# Substitutions in a minibinder against a VOC family protein

The target was a VOC family protein from Actinomycetota.

Target sequence: MARLKQIVVDCETPSSLARFWAAALDEFEVRPYDDDEIDRLASLGYTPETDPGVILDGPNLEICFQKVELEQRSKTPVHLDIDSTDQHAEVERLVALGATVKERFDSHTWMLDPESNDFCVMNATDR

Starting binder sequence: SRKADIARQTALFKQFLAVLKTDRAEAKRISNAMYRVYEGSDSRTVKKSFREAVNLYRAVYSQ

This is the structural model for those sequences.
């Protein structure tokens, strides 16, 4: 059985959109930037204000605002990513429910729901 | 060390970005290498960089 771990929102301006939702949603805040993350971003040519992947932290859920170029954005910019302690068994269960496997990785399985919306099944890392 | 893991992950992510749109197989190989760094680290920075690679691969190849 899987759990919702992360919602990924494809967008143009992650920092601005994440701040909007942090203001709109109680108990969610933009993840603080520590020196390690500031340095990583700088090495890539970014600042916290231009970060292409801003994370909004809640009690049991992350929302990631991911910069995606307009031509690469699907009509459905919201992606539900789930985790399981047994990825292989969960993938088989989801296929029996009508999902299909698009591509397998060492870390996760990229799937399509019955209406061809993308989602990933990840390994649970905190259980 | 944490700083060494961040440096390695950042180098891998730069390589991933450089090939992401032109060499799908290499981008995937690099993302799997980033997962190995992720497994060996509790750094939020290492984890975030790996998740960015997952998200970007999906965005580029979902079409």
């Amino acid at each position: 059985m899987a759990r919702l771990k992360q919602i990924v929102v494809d967008c143009e301006t992650p920092s601005s959109l994440a701040r909007f939702w942090a203001a709109a949603l109680d108990e969610f805040e933009v993840r603080p930037y520590d020196d390690d993350e500031i340095d990583r971003l700088a090495s890539l040519g970014y600042t916290p204000e231009t970060d292409p992947g801003v994370i909004l932290d809640g009690p049991n859920l992350e929302i990631c605002f991911q910069k995606v170029e307009l031509e690469q954005r699907s009509k459905t910019p919201v992606h539900l990513d789930i985790d399981s302690t047994d990825q292989h068994a969960e993938v088989e269960r989801l296929v029996a429910l009508g999902a299909t496997v698009k591509e397998r990785f060492d870390s996760h399985t990229w799937m399509l729901d019955p209406e061809s919306n993308d989602f990933c099944v990840m390994n649970a890392t905190d259980r | 060390s944490r700083k060494a893991d961040i440096a390695r992950q950042t180098a891998l992510f730069k390589q991933f970005l450089a090939v992401l749109k032109t060499d799908r197989a290499e981008a995937k190989r690099i993302s799997n290498a980033m997962y190995r760094v992720y497994e060996g680290s509790d750094s939020r920075t290492v984890k975030k960089s790996f998740r960015e690679a997952v998200n970007l691969y999906r965005a580029v190849y979902s079409q």

All structures and binding outcomes described here were computed predictions, not experimental measurements.

## Helix 2 and the adjoining face of helix 3

The first variant combined K3→V, K21→Q and K28→E. Binder K3 had grazed target D36, and K21 target E69 and Q72, while K28 had formed a salt bridge to target E103 and contacted F105 and the R104 backbone. Predicted binding weakened sharply relative to the starting design. No reliable pose emerged, possibly because the new glutamate repelled target E103.

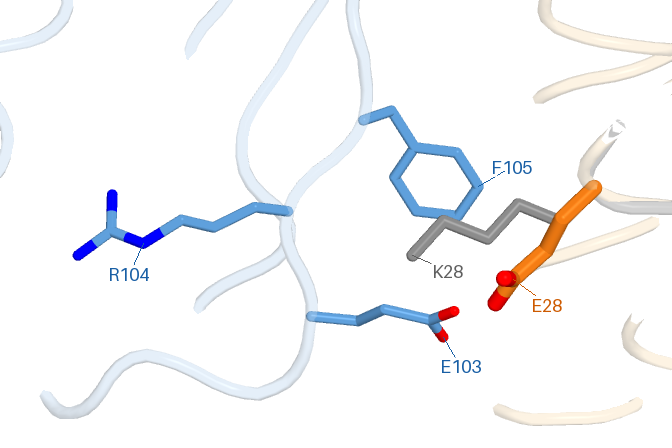
K28→E overlaid on the earlier pose near target E103, R104 and F105, with the old side chain gray, the new orange and target residues blue. Only one of the repeated predictions is pictured each time, with dashes for its possible hydrogen bonds; some don't hold up in repeat predictions, and the text doesn't count them.

K28→H and S31→V replaced the same lysine and a serine that had brushed target F105. The binding prediction was favorable, and this variant became the incumbent. Binder H28 hydrogen-bonded to target E103, and both new residues lay against target F105, suggesting better coverage of that aromatic ring.

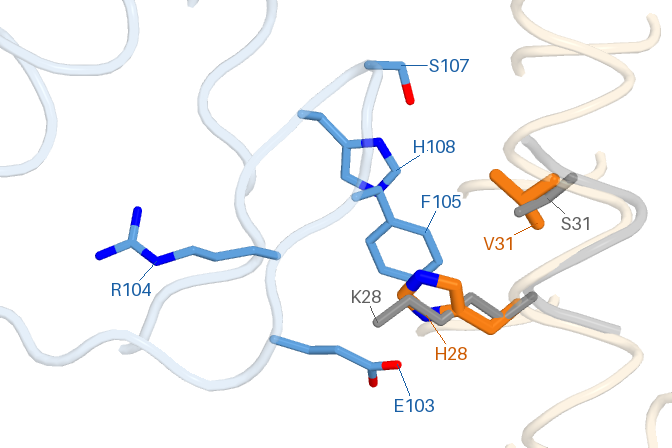
K28→H and S31→V beside target E103, F105 and H108.

Y38→L, V54→K and A59→F altered a faint contact with target T125, packing against target H108 and M122, and a contact with target V68, respectively. With these in place, predicted binding fell. Binder L38 had no stable partner, and F59 added target Q72. K54 gained a salt bridge to target D81 while binder R58 lost its own, suggesting competition for one carboxylate.

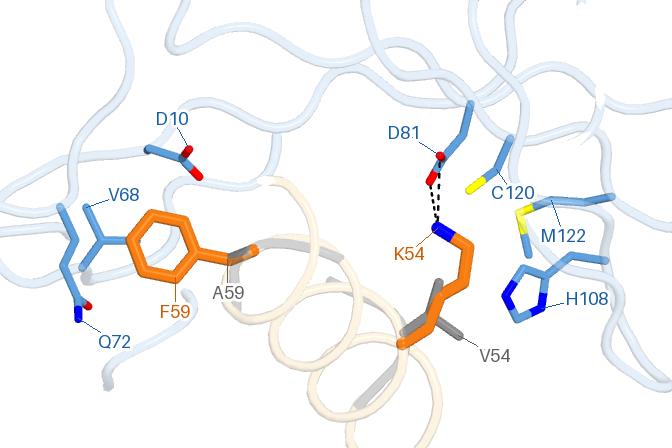
V54→K and A59→F with target V68, Q72, D81 and H108.

V31→Y, R51→W and E52→I replaced the valine on target F105 and residues paired with target E62 and R40. The expected effect on affinity was detrimental. The new side chains reached target H108, M122 and G53, respectively, but both salt bridges disappeared and binder N32 left target D106. Nonpolar packing may have compensated poorly for the combined polar losses.

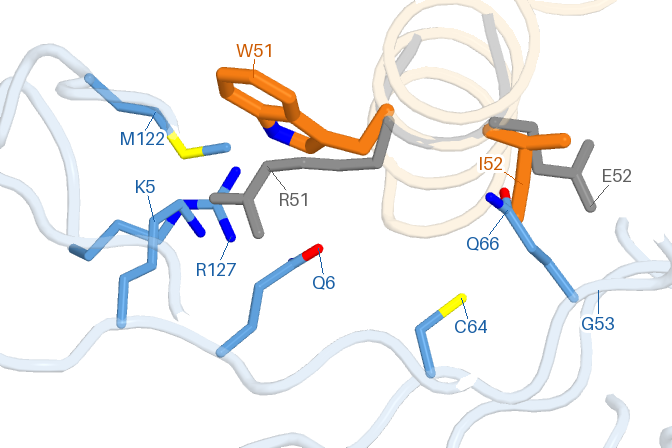
R51→W and E52→I near target Q6, G53 and M122.

Y38→G alone removed the ring that had skimmed target T125. Predicted binding was essentially unchanged relative to the incumbent, which was retained. Glycine made no lasting contact, so the ring probably contributed little.

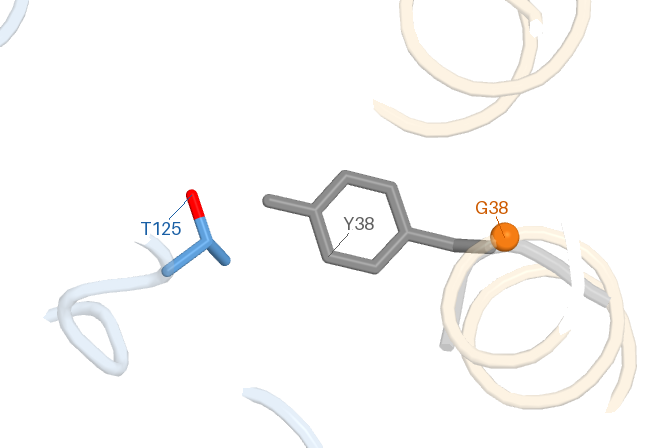
Y38→G beside target T125.

F50→L replaced a phenylalanine resting against target S107. Its computed effect on binding was favorable, and it was carried forward. Leucine had no steady partner, but binder S49 and R51 gained hydrogen bonds to target R40 and Q6. The benefit may have been indirect, through the seating of helix 3.

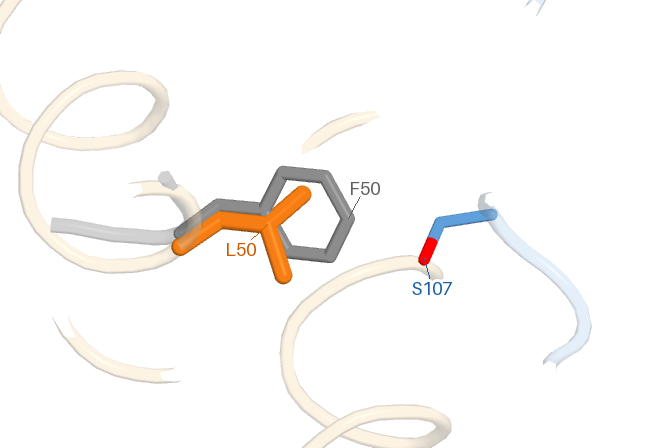
F50→L beside target S107.

## Helix 3 and the C-terminal loop

N32→D, T45→S and K47→E changed residues that had hydrogen-bonded to the target's D106 backbone, E37 and R127 backbone, respectively. With these substitutions, modelled binding fell. Binder D32 and S45 kept their bonds, whereas E47 lost contact. D32 also placed a negative charge beside target D106, a plausible source of repulsion.

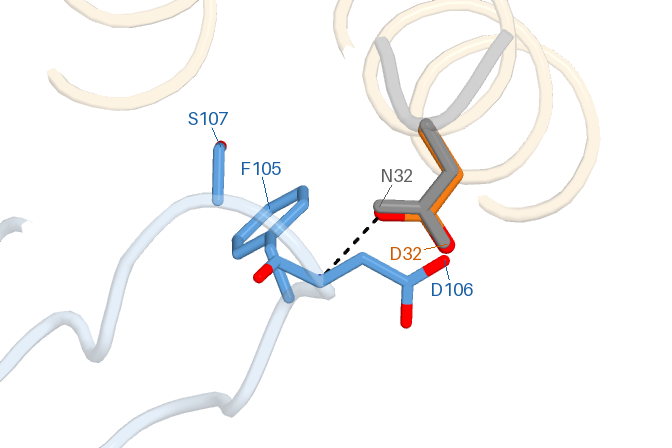
N32→D near target F105, D106 and S107.

K48→R and Y57→L replaced a lysine bridging target E37 and D51 and a tyrosine contacting target E103, F105 and W110. The predicted effect on affinity was strongly detrimental. Binder R48 made neither salt bridge, and L57, lacking the ring and hydroxyl, retained only target F105. Either loss could have mattered.

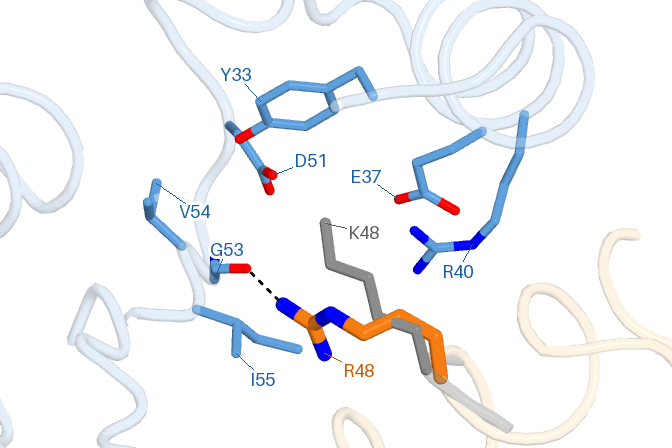
K48→R among target E37, R40, D51 and I55.

T45→S, R58→M and S62→D came next. Binder T45 had touched target E37 and R40; R58, target H79, D81, W110, D118 and C120; and S62, target W110. Predicted binding improved relative to the incumbent, and all three were kept. S45 preserved the hydrogen bond to target E37, and M58 lay against target H79, W110 and C120. D62 formed salt bridges to target K75 and K102, which may have outweighed the lost bridge to target D81.

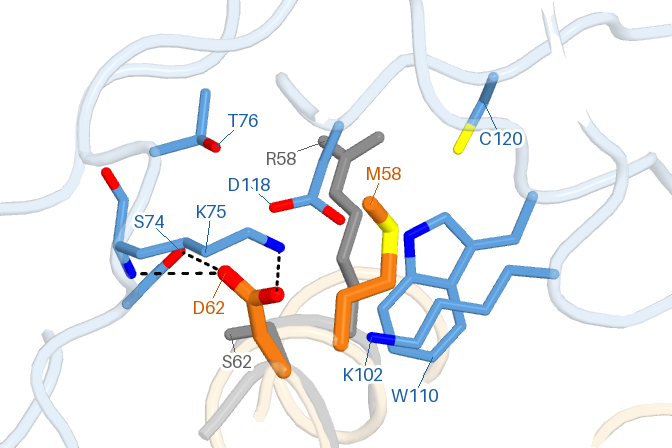
R58→M and S62→D with target K75, K102, W110 and C120.

K47→E, V54→K and A59→Y changed a lysine near the like-charged target K5 and residues touching target H108 and V68. The computed verdict on binding was favorable, making this variant the incumbent. Binder E47 had no stable contact, K54 paired with target D81, and Y59 reached target S74 and hydrogen-bonded to the E69 and Q72 backbones. Unlike in the earlier K54 variant, methionine now occupied binder position 58, perhaps leaving the carboxylate free for lysine. Tyrosine also offered a hydroxyl that phenylalanine had lacked.

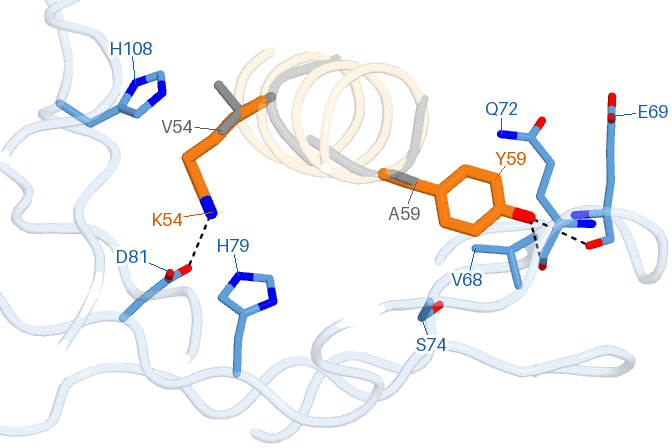
A59→Y and V54→K with target E69, Q72, S74 and D81.

F13→N, K48→R and K54→R altered the ring on target L44 and the lysines paired with target E37, D51 and D81. With these in place, predicted binding fell. The salt bridges survived and binder N13 still touched target L44, but R48 approached target R31 and R54 lost target C120. Charge repulsion, or a polar group against leucine, may have been responsible.

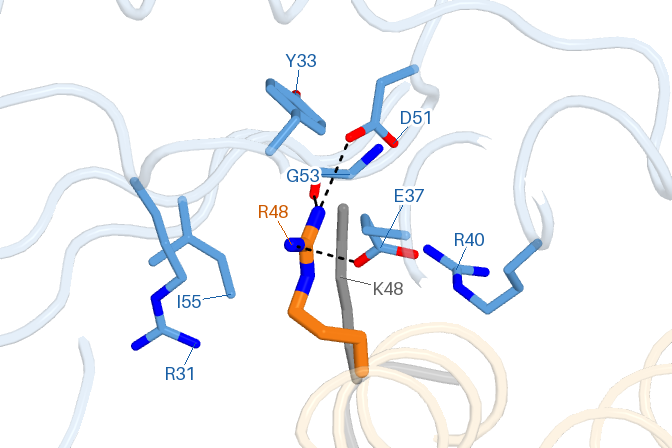
K48→R near target R31, E37, R40 and D51.

V31→Y, S49→N and D62→S replaced residues that had covered target F105, grazed target R40 and paired with target K75, respectively. The expected effect on affinity was detrimental. Binder Y31 and N49 gained hydrogen bonds to target S107 and R40, while S62 kept only target W110. The missing salt bridge was a likely cost, although tyrosine at position 31 had also accompanied an earlier decline.

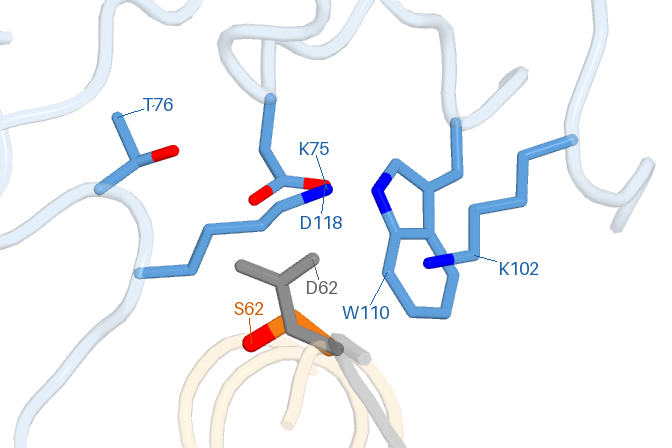
D62→S near target K75, K102 and W110.

R51→G, L56→W and Y61→M changed an arginine bonded to target Q6 and E62 and residues lying against target Q66 and W110. Predicted binding was about the same as for the incumbent, which stayed. Binder G51 lost the arginine's contacts, while W56 and M61 kept their predecessors' partners. The arginine appeared dispensable, unless the other substitutions offset its loss.

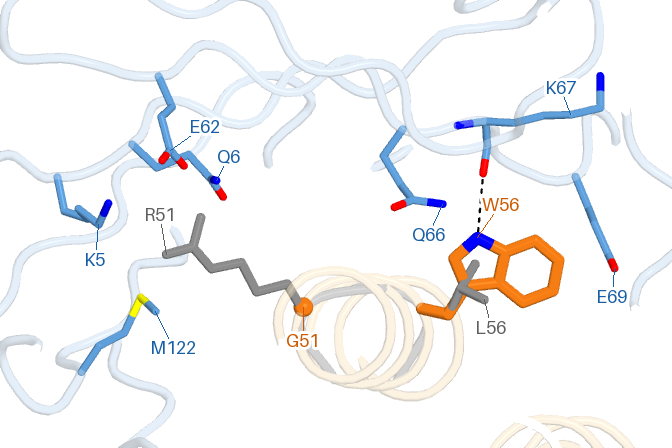
L56→W and R51→G with target Q6, E62 and Q66.

Y59→V alone removed the tyrosine spanning target V68, E69, Q72 and S74. The binding prediction was unfavorable. Valine still touched target V68 and Q72 but made neither backbone hydrogen bond, and binder K21 lost its salt bridge to target E69. This target loop apparently favored tyrosine's reach and hydroxyl.

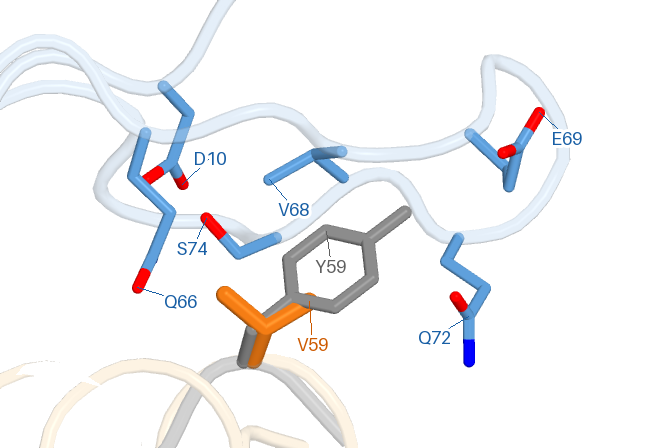
Y59→V beside target V68, E69, Q72 and S74.

L50→I exchanged a leucine in marginal contact with target S107 for its isomer. With isoleucine in place, modelled binding fell. It made no steady contact, so direct interactions did not explain the result. Binder Y35 shifted from target D106 and N123 toward H108, suggesting that branching nearer the backbone disturbed packing between the binder's helices.

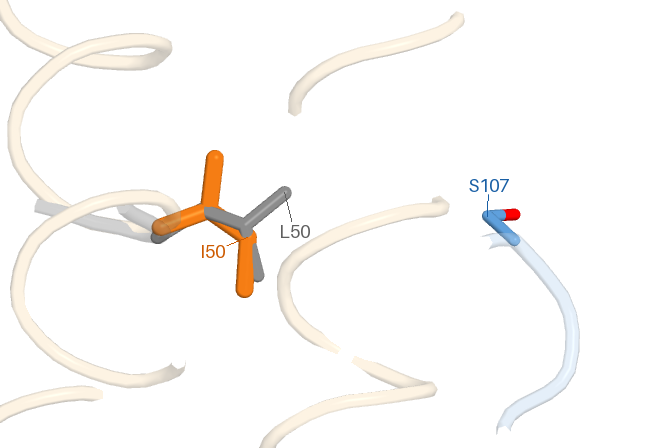
L50→I beside target S107.

## Helix 1 and contacts across the bundle

R2→T, K14→Y and D62→T changed residues that had brushed target D36, contacted target S43 and L44, and paired with target K75, respectively. The computed effect on affinity was severely detrimental. Binder T2 and Y14 preserved the earlier contacts, whereas T62 traded target K75 and W110 for a hydrogen bond to D118. This again suggested a role for the aspartate, without isolating it.

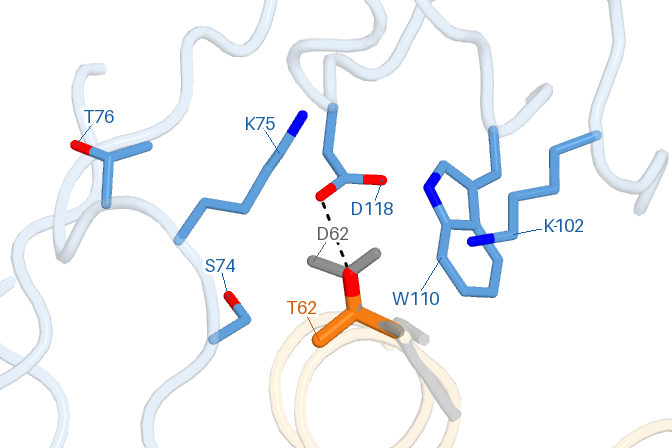
D62→T near target K75, W110 and D118.

K14→F, Y35→F and K48→R replaced residues hydrogen-bonded to target S43 and N123, along with the lysine bridging target E37 and D51. Predicted binding weakened greatly relative to the incumbent. Both phenylalanines maintained packing without the hydrogen bonds, and binder R48 lost both salt bridges. The polar losses probably added up.

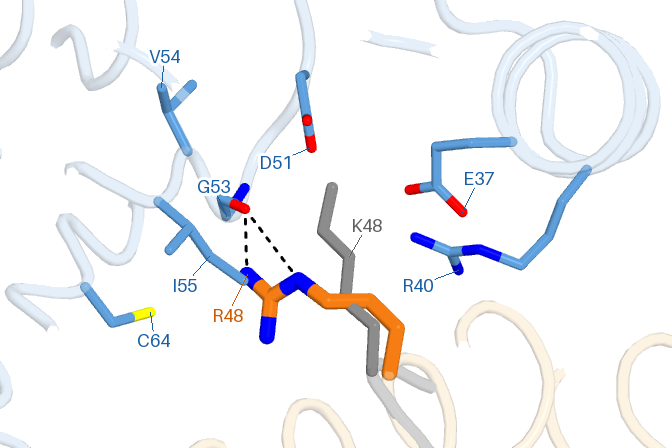
K48→R with target E37, D51, G53 and I55.

R36→K, Y57→I and Y61→T altered an arginine paired with target D106 and two tyrosines on target W110, the first also touching target E103 and F105. The computed verdict on binding was highly unfavorable. Binder K36 and T61 had no stable partners, and I57 retained only target F105. The shorter side chains apparently could not span this surface.

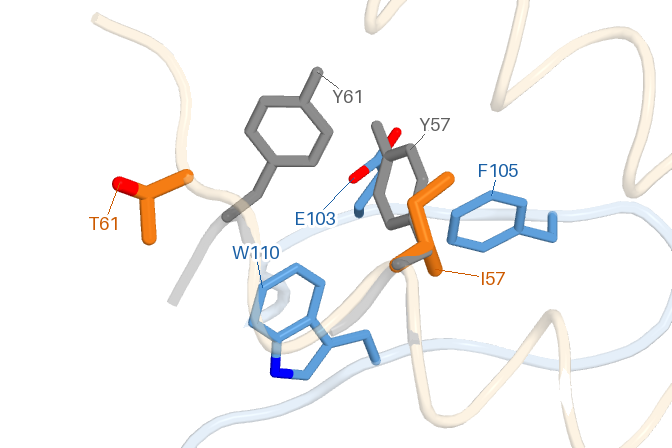
Y57→I and Y61→T with target E103, F105 and W110.

R2→H, N55→M and M58→K changed a glancing contact with target D36, packing against target V8 and Q66, and packing against target H79 and W110, respectively. With these in place, predicted binding fell steeply. Binder H2 remained peripheral, M55 exchanged target Q66 for H79, and K58 left target H79 while gaining a salt bridge to D118. Binder L56 also lost target Q66. Disrupted packing or partial burial of the new charge may have outweighed the added bridge.

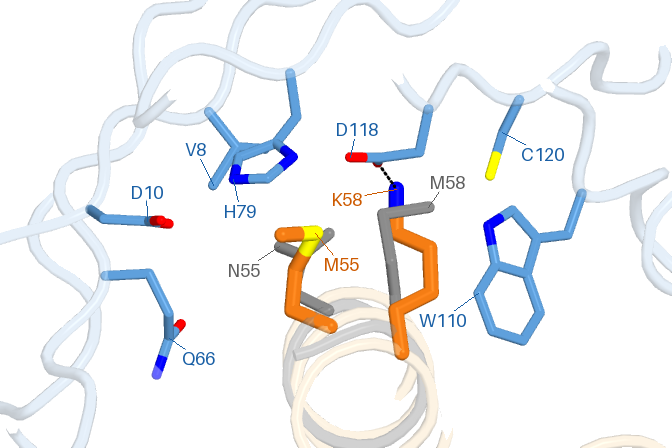
M58→K and N55→M among target Q66, H79, W110 and D118.

## The interface as a whole

The best design carried K28→H, S31→V, T45→S, K47→E, F50→L, V54→K, R58→M, A59→Y and S62→D. Its interface was modelled with confidence, and its predicted binding was far better than that of the starting design.

Final binder sequence: SRKADIARQTALFKQFLAVLKTDRAEAHRIVNAMYRVYEGSDSRSVEKSLREAKNLYMYVYDQ

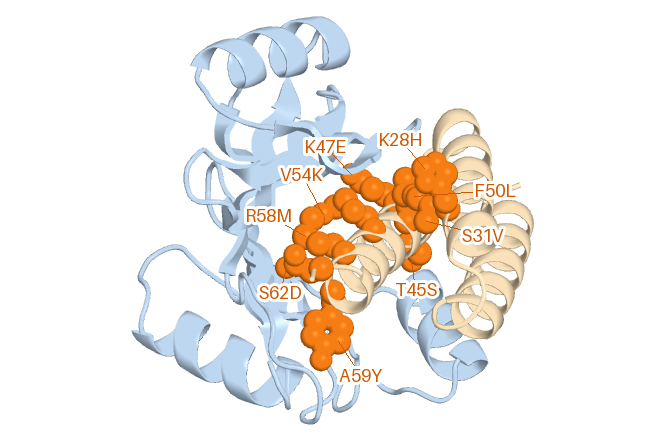
The final complex, with the target pale blue, the binder pale orange and side chains differing from the start as orange spheres.

The predictions favored an interface carried mainly by binder helix 3. Its Y57, M58 and Y61 supplied large aromatic or nonpolar side chains around target W110, with methionine apparently tolerated at position 61. Binder Y59 added hydrogen bonds to the target backbone at E69 and Q72. Complementary charges completed this surface: binder K48 with target E37 and D51, binder D62 with target K75, and binder K54 with target D81, preferably without arginine at position 58. On helix 2, binder H28 and V31 covered target F105, while N32, Y35 and R36 engaged target D106. Leucine was preferred at binder position 50 despite little direct contact.

Among single substitutions, the predictions disfavored isoleucine at position 50 and valine at 59. Evidence from combined substitutions, and therefore less certain, argued against acidic residues at 28 or 32, tyrosine at 31, arginine at 48, aliphatic replacements at 57, methionine at 55 together with lysine at 58, and removal of the negative charge at 62.